# Designing a minibinder against a Dyadobacter lipocalin-like protein

This site on a lipocalin-like protein from Dyadobacter mixes aromatic side chains with charged groups, serine-rich loops and an exposed strand edge. A binder has to cover the greasy surface while leaving the polar groups with partners or water. All structures and binding effects here are model predictions, and experiments could show otherwise.

Target sequence: MKKLIYLFAICLAFLTACSKDPKPDRATPFIGNWRTELADSSLFTFQTFWKIERGGPNIVNIATTDSVVSRMEDFLPSFAVETQVYKVRIDESDNMILNYSRASPSTIFMYAGTASIVDGKLIAQIQETSGIDGSKWSKTLVLHR

Starting binder: QPPIRIRFRDGDEDDDEELVEFLFRIIHRIRRSDDGDDDVLDEIDEEVREFFRFRLRRKLRRR

Modelled complex:
């Protein structure tokens, strides 16, 4: 009697028959760990990391880390500035829509812009606005895997 | 708004709103620089050295 084989085949058929492929999620290509090229000085090195995780349909969450590694710990301790950016949408043109802020006790900076994947790199075009004086600065971040 | 977090490797800092504020401003200036702009990074290095010299002098003056 081959009842186990029959039950197994039925289960496999159910798995394939129940699978309705959803539309491709635009967030999937962004997911992962991204980083800038290292920037050097005589006192420190600097690097930015974006850990991008799924946050919902066509939505990601980003954990950003700006990391400073000191060459002279007696003068400057090594440190990192960490920021969480939630509910970042990927639009219908495969652009990540950025709108977030970073604040210290007396200073706030606001960030708005877009990011997309070009030739395997994450290219973010960001405008920074100072909450102190309203000055604006534009920067392109280039992150790789 | 998500809170900012500054994390140190060895962890034993007192306090310290002045330090947190300074480090946040340094990160801001680094991110503002063009990639490979050594002049901006050299300016930041001097600003860091002055900040820590100033903090040391202030501690000594408490005497």
């Amino acid at each position: 009697m081959k009842k186990l084989i029959y039950l197994f085949a039925i289960c496999l058929a159910f798995l394939t028959a129940c699978s309705k492929d959803p539309k491709p999620d635009r967030a999937t290509p962004f997911i992962g760990n991204w980083r800038t090229e290292l920037a050097d000085s005589s006192l420190f090195t600097f690097q930015t990391f974006w850990k991008i995780e799924r946050g919902g349909p066509n939505i990601v969450n980003i954990a950003t880390t700006d990391s400073v590694v000191s060459r002279m710990e007696d003068f400057l301790p090594s440190f990192a500035v960490e920021t969480q950016v939630y509910k970042v949408r990927i639009d219908e043109s495969d652009n990540m829509i950025l709108n977030y802020s970073r604040a210290s006790p007396s200073t706030i900076f606001m960030y708005a812009g877009t990011a997309s994947i070009v030739d395997g790199k994450l290219i973010a075009q960001i405008q920074e606005t100072s909450g102190i004086d309203g000055s604006k600065w534009s920067k392109t971040l280039v992150l790789h895997r | 708004q998500p809170p900012i977090r500054i994390r140190f490797r060895d962890g034993d800092e007192d306090d310290d709103e002045e330090l947190v504020e300074f480090l946040f401003r340094i990160i801001h200036r680094i991110r503002r620089s063009d990639d490979g702009d050594d002049d901006v990074l050299d300016e930041i290095d001097e600003e860091v050295r002055e900040f820590f010299r100033f903090r040391l002098r202030r501690k000594l003056r408490r005497r």

The starting binder pairs its strand, through Arg5 and Arg7, with target Glu82 and Ala80. Its first helix lays Phe24 and Ile27 across the target's sheet, and its second meets target Leu43, Phe44 and the loop around Leu76.

## The strand and the first helix's end

The first mutant has arginine in place of Ile4, serine in place of Arg5 and glutamate in place of Arg32, and is predicted to be tolerated. Position 4 trades target Val81, Arg102 and Ala103 for Thr83, while Ser5 keeps the backbone bond to target Glu82. Glu32 turns a salt bridge with target Glu128 into a like-charge encounter but gains a backbone bond to target Trp137. The starting design remains the current lead.

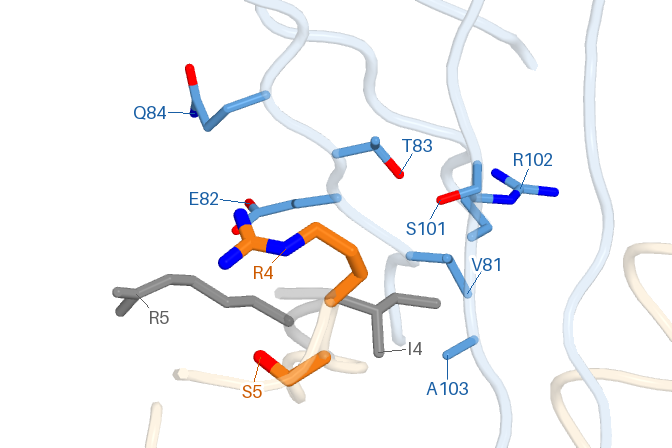
Arginine for Ile4 and serine for Arg5 near target Val81, Glu82 and Thr83, with old side chains gray, new ones orange and target residues blue. Each close-up shows one of several predicted models, with close polar atoms joined by dashes; some don't hold up in repeat predictions, and the text doesn't count them.

Glutamate in place of Asp39 leaves predicted binding about level and is not kept. Neither side chain makes a lasting contact with the target.

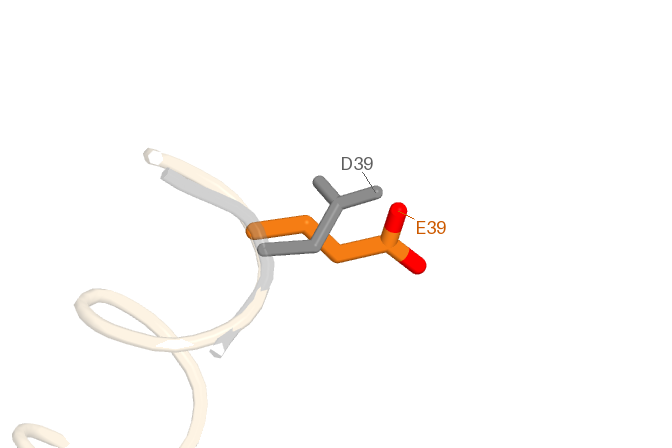
Glutamate for Asp39, with no target residue close enough to draw.

With phenylalanine in place of Arg31, the mutant comes out ahead in the prediction. The arginine touched target Phe46 and formed a salt bridge with Asp66, but lay near the target's positive Arg102. The ring instead settles among target Tyr111, Glu128, Trp137 and Lys139, and the backbone of binder residues 30 and 31 bonds to that lysine. Aromatic packing and relief of repulsion probably outweigh the lost bridge. This becomes the current lead.

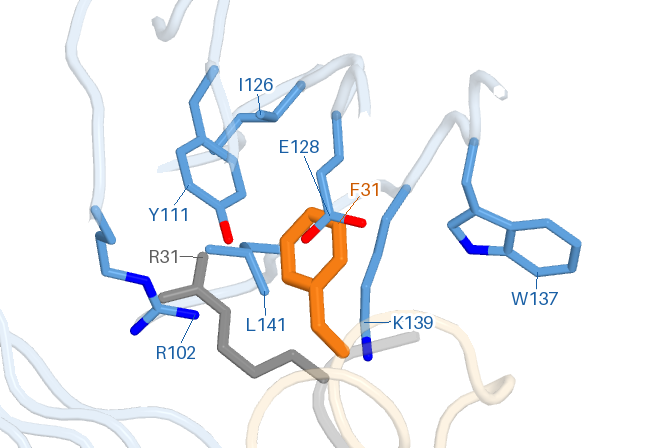
Phenylalanine for Arg31 among target Arg102, Tyr111, Glu128, Trp137 and Lys139.

## The loop after the strand and the second helix

Leucine in place of Arg9 has little predicted effect and is not kept. A salt bridge to target Glu73 gives way to contact with target Ser78 and Phe79 and backbone pairing with the serine, apparently an even trade.

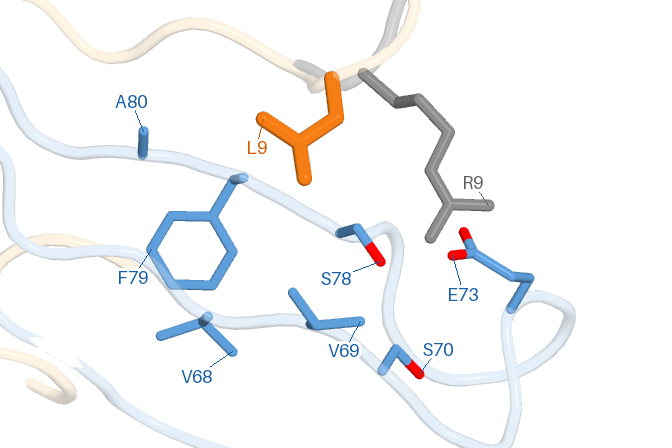
Leucine for Arg9 beside target Glu73, Ser78 and Phe79.

Lysine in place of both Arg9 and Asp34, with isoleucine in place of Val48, is predicted to be tolerated. Lys9 also drops the bridge and pairs with the target Ser78 backbone, Lys34 leans on target Trp137, and Ile48 adds target Phe44 to its leucine neighbours. The extra contacts bring no clear benefit, so the current lead stands.

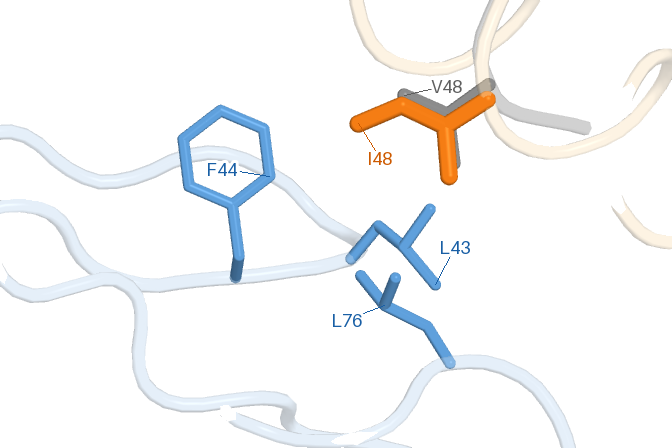
Isoleucine for Val48 beside target Leu43, Phe44 and Leu76.

Glutamate in place of Asp45 is predicted to impair binding. Aspartate hydrogen-bonds to target Ser41 and Ser42 and to the backbone of Ser42 and Leu43, whereas glutamate only rests against Leu43. The extra methylene probably carries the carboxylate past these partners.

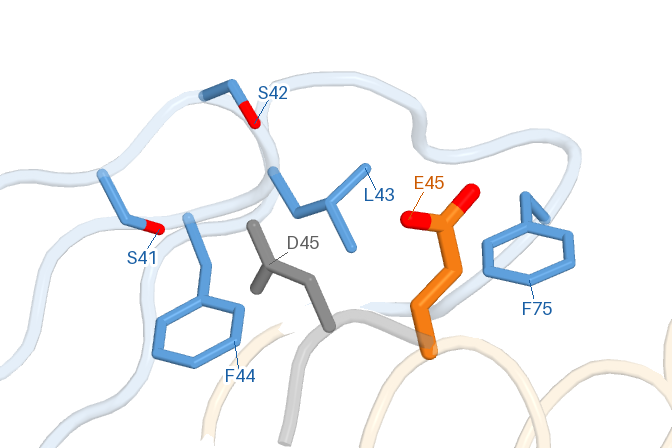
Glutamate for Asp45 near target Ser41, Ser42 and Leu43.

## The first helix and its flanks

The predicted effect of histidine in place of Arg32 is negative. In the current lead, arginine forms a salt bridge with target Glu128, bonds to Ser135 and lies against Trp137. Histidine keeps Glu128 and Trp137 as neighbours but, being shorter and mostly neutral, loses the bridge and the serine bonds.

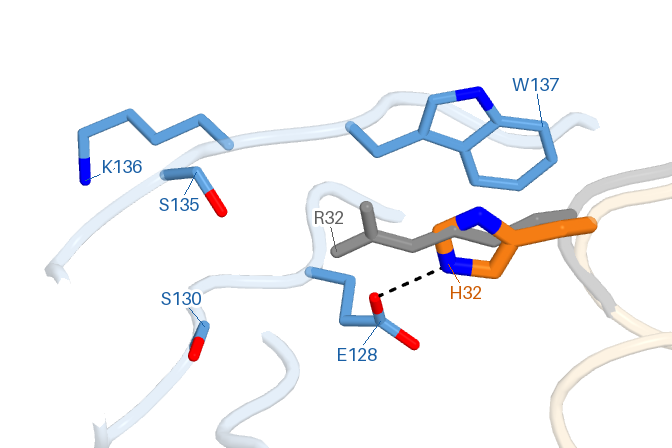
Histidine for Arg32 near target Glu128, Ser135 and Trp137.

Tyrosine in place of Arg32 comes out behind in the prediction. It hydrogen-bonds to target Glu128 and spreads onto Ser138 and Lys139, yet loses the bridge and the Ser135 bonds. Arginine's reach and charge seem to matter alongside Phe31. The tolerated glutamate came with other changes, and before those serine bonds had formed.

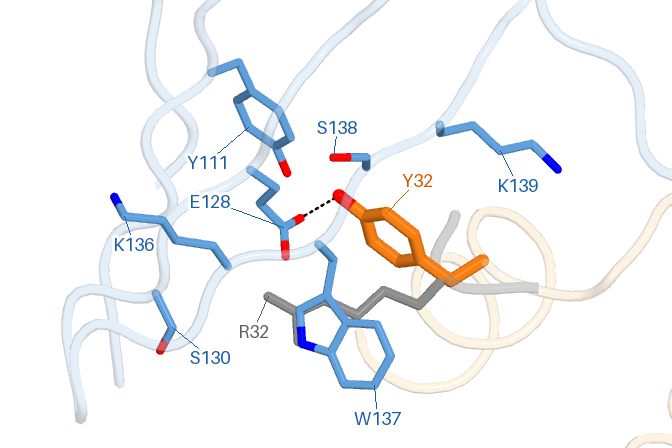
Tyrosine for Arg32 near target Glu128, Trp137 and Lys139.

Isoleucine in place of Leu23 makes little difference to predicted binding and is not kept. Either isomer meets target Phe79, though the binder's strand sheds some contact nearby.

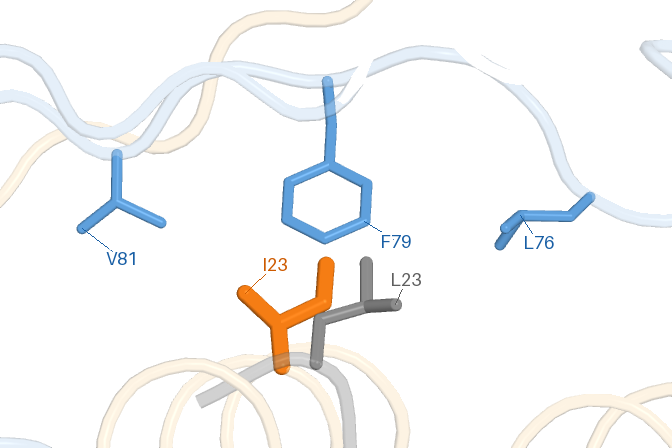
Isoleucine for Leu23 beside target Leu76, Phe79 and Val81.

Alanine in place of both Arg5 and Val48, with valine in place of Phe24, gives a predicted loss. Ala5 preserves strand pairing, but Val24 no longer reaches target Arg102, Ala103 or Thr107, and Ala48 leaves target Leu76 and only grazes Leu43. Reduced hydrophobic coverage is a plausible cause, though no change is isolated.

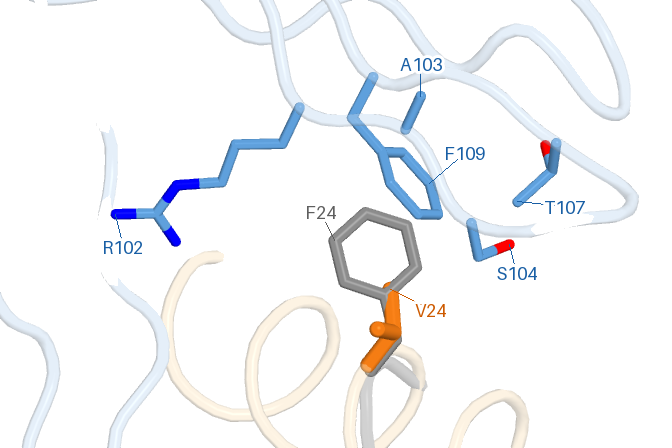
Valine for Phe24 near target Arg102, Ala103, Ser104, Thr107 and Phe109.

A mutant with asparagine in place of Arg7, tyrosine in place of Glu21 and phenylalanine in place of Ser33 is predicted to be damaging. Position 7 loses its backbone bond to target Ala80 and its bridge to Glu82. Position 21 loses hydrogen bonds to target Ser104 and Ser106, and position 33 its backbone bond to target Lys139. Any of these could be responsible.

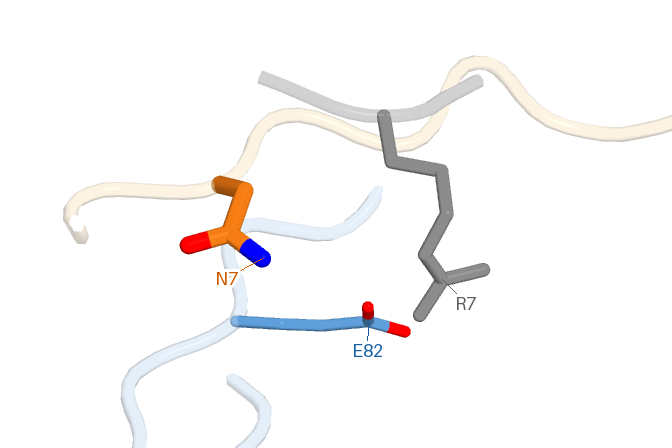
Asparagine for Arg7 near target Glu82, with the old binder laid onto the new pose.

## The loops around the rim

Isoleucine in place of Phe52 comes out behind in the prediction. The ring spans target Phe75, Leu76 and Pro77, whereas isoleucine reaches only Phe75 and probably gains nothing to offset the lost coverage.

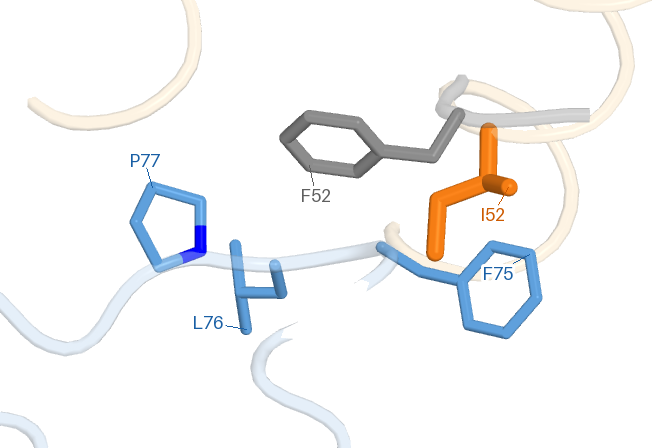
Isoleucine for Phe52 beside target Phe75, Leu76 and Pro77.

Asparagine in place of Pro3, aspartate in place of Glu21 and glutamine in place of Phe52 together give a predicted gain. Proline merely brushes target Ala103, while Asn3 bonds to the backbone of target Ser101 and Ala103 and lies against Arg102. Asp21 preserves the bonds to target Ser104 and Ser106, and Gln52 gives up most of the ring's contact. The new backbone bonds may pay for that loss, though credit cannot be divided. All three changes enter the current lead.

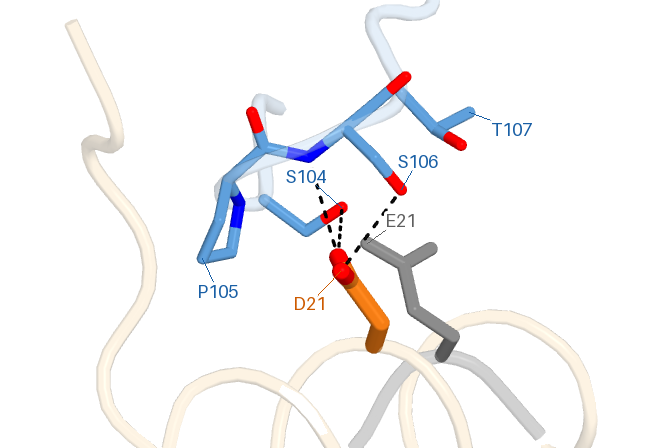
Aspartate for Glu21 beside target Ser104, Pro105, Ser106 and Thr107.

On this background, leucine in place of Arg9 is predicted to be advantageous and joins the current lead. It again exchanges the target Glu73 bridge for Phe79 contact and Ser78 backbone pairing, while binder Ile30 regains a backbone bond to target Lys139 lost in the previous step. The local contacts do not explain why this change was neutral earlier.

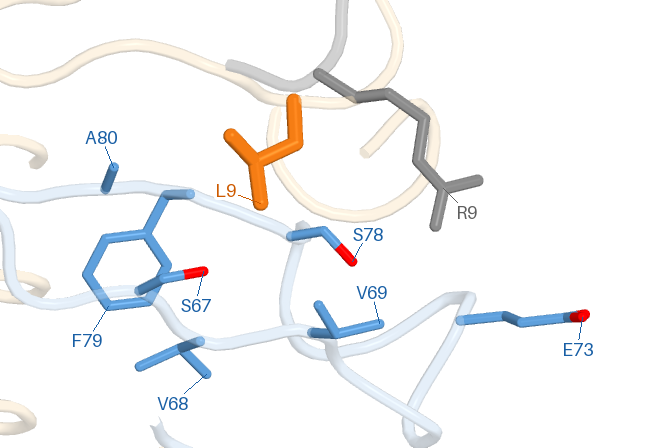
Leucine for Arg9 near target Val68, Glu73, Ser78 and Phe79.

The predicted effect is negative for glutamate in place of both Asp21 and Val48 with leucine in place of Ile44. Glu21 still bonds to the target's serines, but Leu44 leaves target Leu43 and Phe44. Glu48 withdraws from target Met72 and Leu76 and scarcely meets Phe75. A charge probably suits this greasy patch poorly, although the changes are not separated.

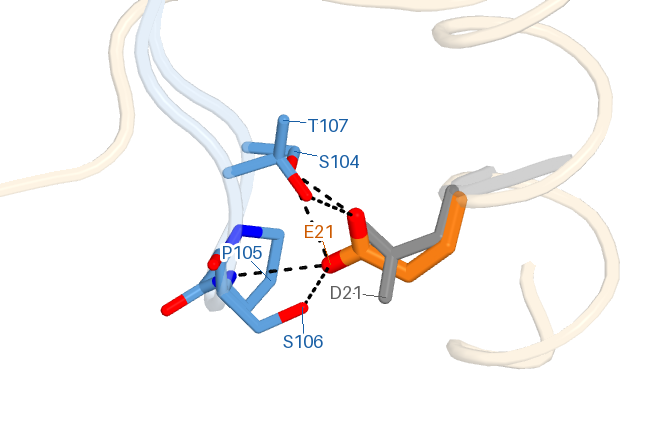
Glutamate for Asp21 beside target Ser104, Ser106 and Thr107.

## The central sheet and the binder's tail

Tyrosine in place of Ile27, with asparagine in place of both His28 and Leu41, is predicted to impair binding. Tyr27 adds hydrogen bonds to target Asp66 and Arg102, Asn28 keeps target Phe109 and Glu128, and Asn41 trades target Phe44 for bonds to Ser41 and Ser42. The new bonds may not repay the cost of stripping water from these polar groups.

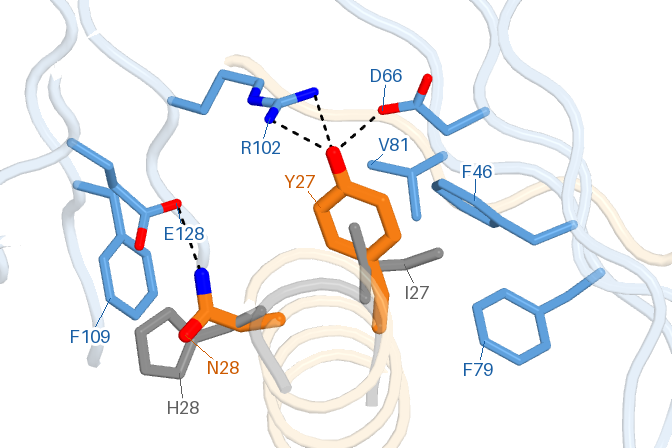
Tyrosine for Ile27 and asparagine for His28 among target Asp66, Phe79, Arg102, Phe109 and Glu128.

Glutamine in place of Arg63 is predicted to be tolerated and is not kept. Contact with target Pro77 disappears, suggesting that it contributes little.

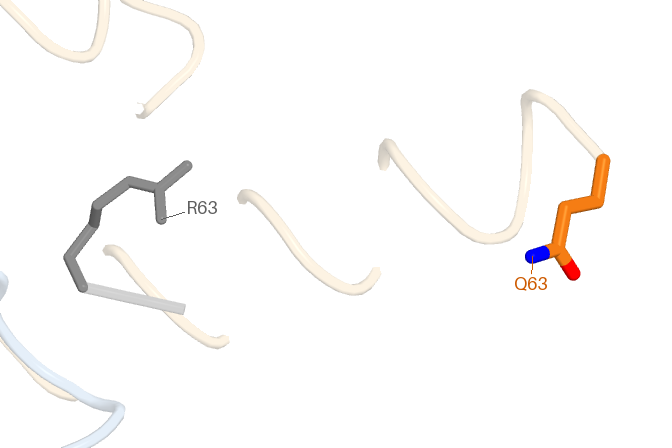
Glutamine for Arg63, with the old binder laid onto the new pose and no target residue close enough to draw.

## What this target wants

The best design carries Asn3, Leu9, Asp21, Phe31 and Gln52. It comes out far ahead of the start in the prediction, with a confidently modelled interface.

Final binder: QPNIRIRFLDGDEDDDEELVDFLFRIIHRIFRSDDGDDDVLDEIDEEVREFQRFRLRRKLRRR

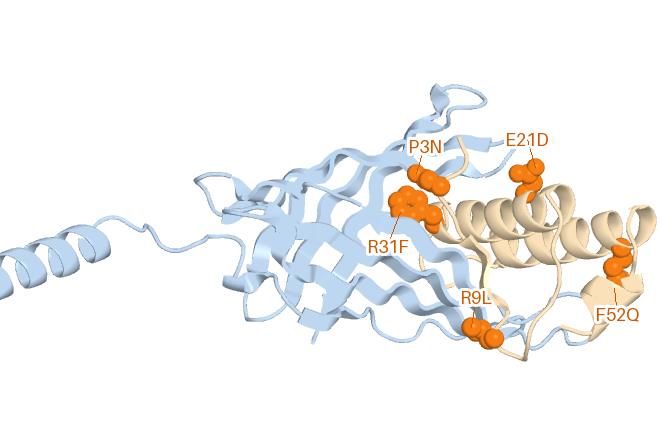
The final complex, with the target pale blue, the binder pale orange and side chains that differ from the start as orange spheres.

The predictions favor backbone pairing along target Ser78, Ala80 and Glu82, together with a hydrophobic helix face built from binder Phe24, Ile27 and Ile30. The clearest single-change support is for phenylalanine at binder position 31, beside target Tyr111 and Trp137, with arginine at 32 reaching target Glu128 and Ser135. Leucine at 9 helps in the later background.

Evidence from combined changes favors asparagine at binder position 3, a carboxylate at 21 for the target's serine loop, and aliphatic side chains at 41, 44 and 48. Aspartate is preferred over glutamate at 45, though its serine bonds are absent from the final model.

The predictions argue against histidine or tyrosine at 32 and isoleucine at 52. Less directly, they discourage shrinking Phe24, disrupting the strand at Arg7, or making the hydrophobic helix contacts polar.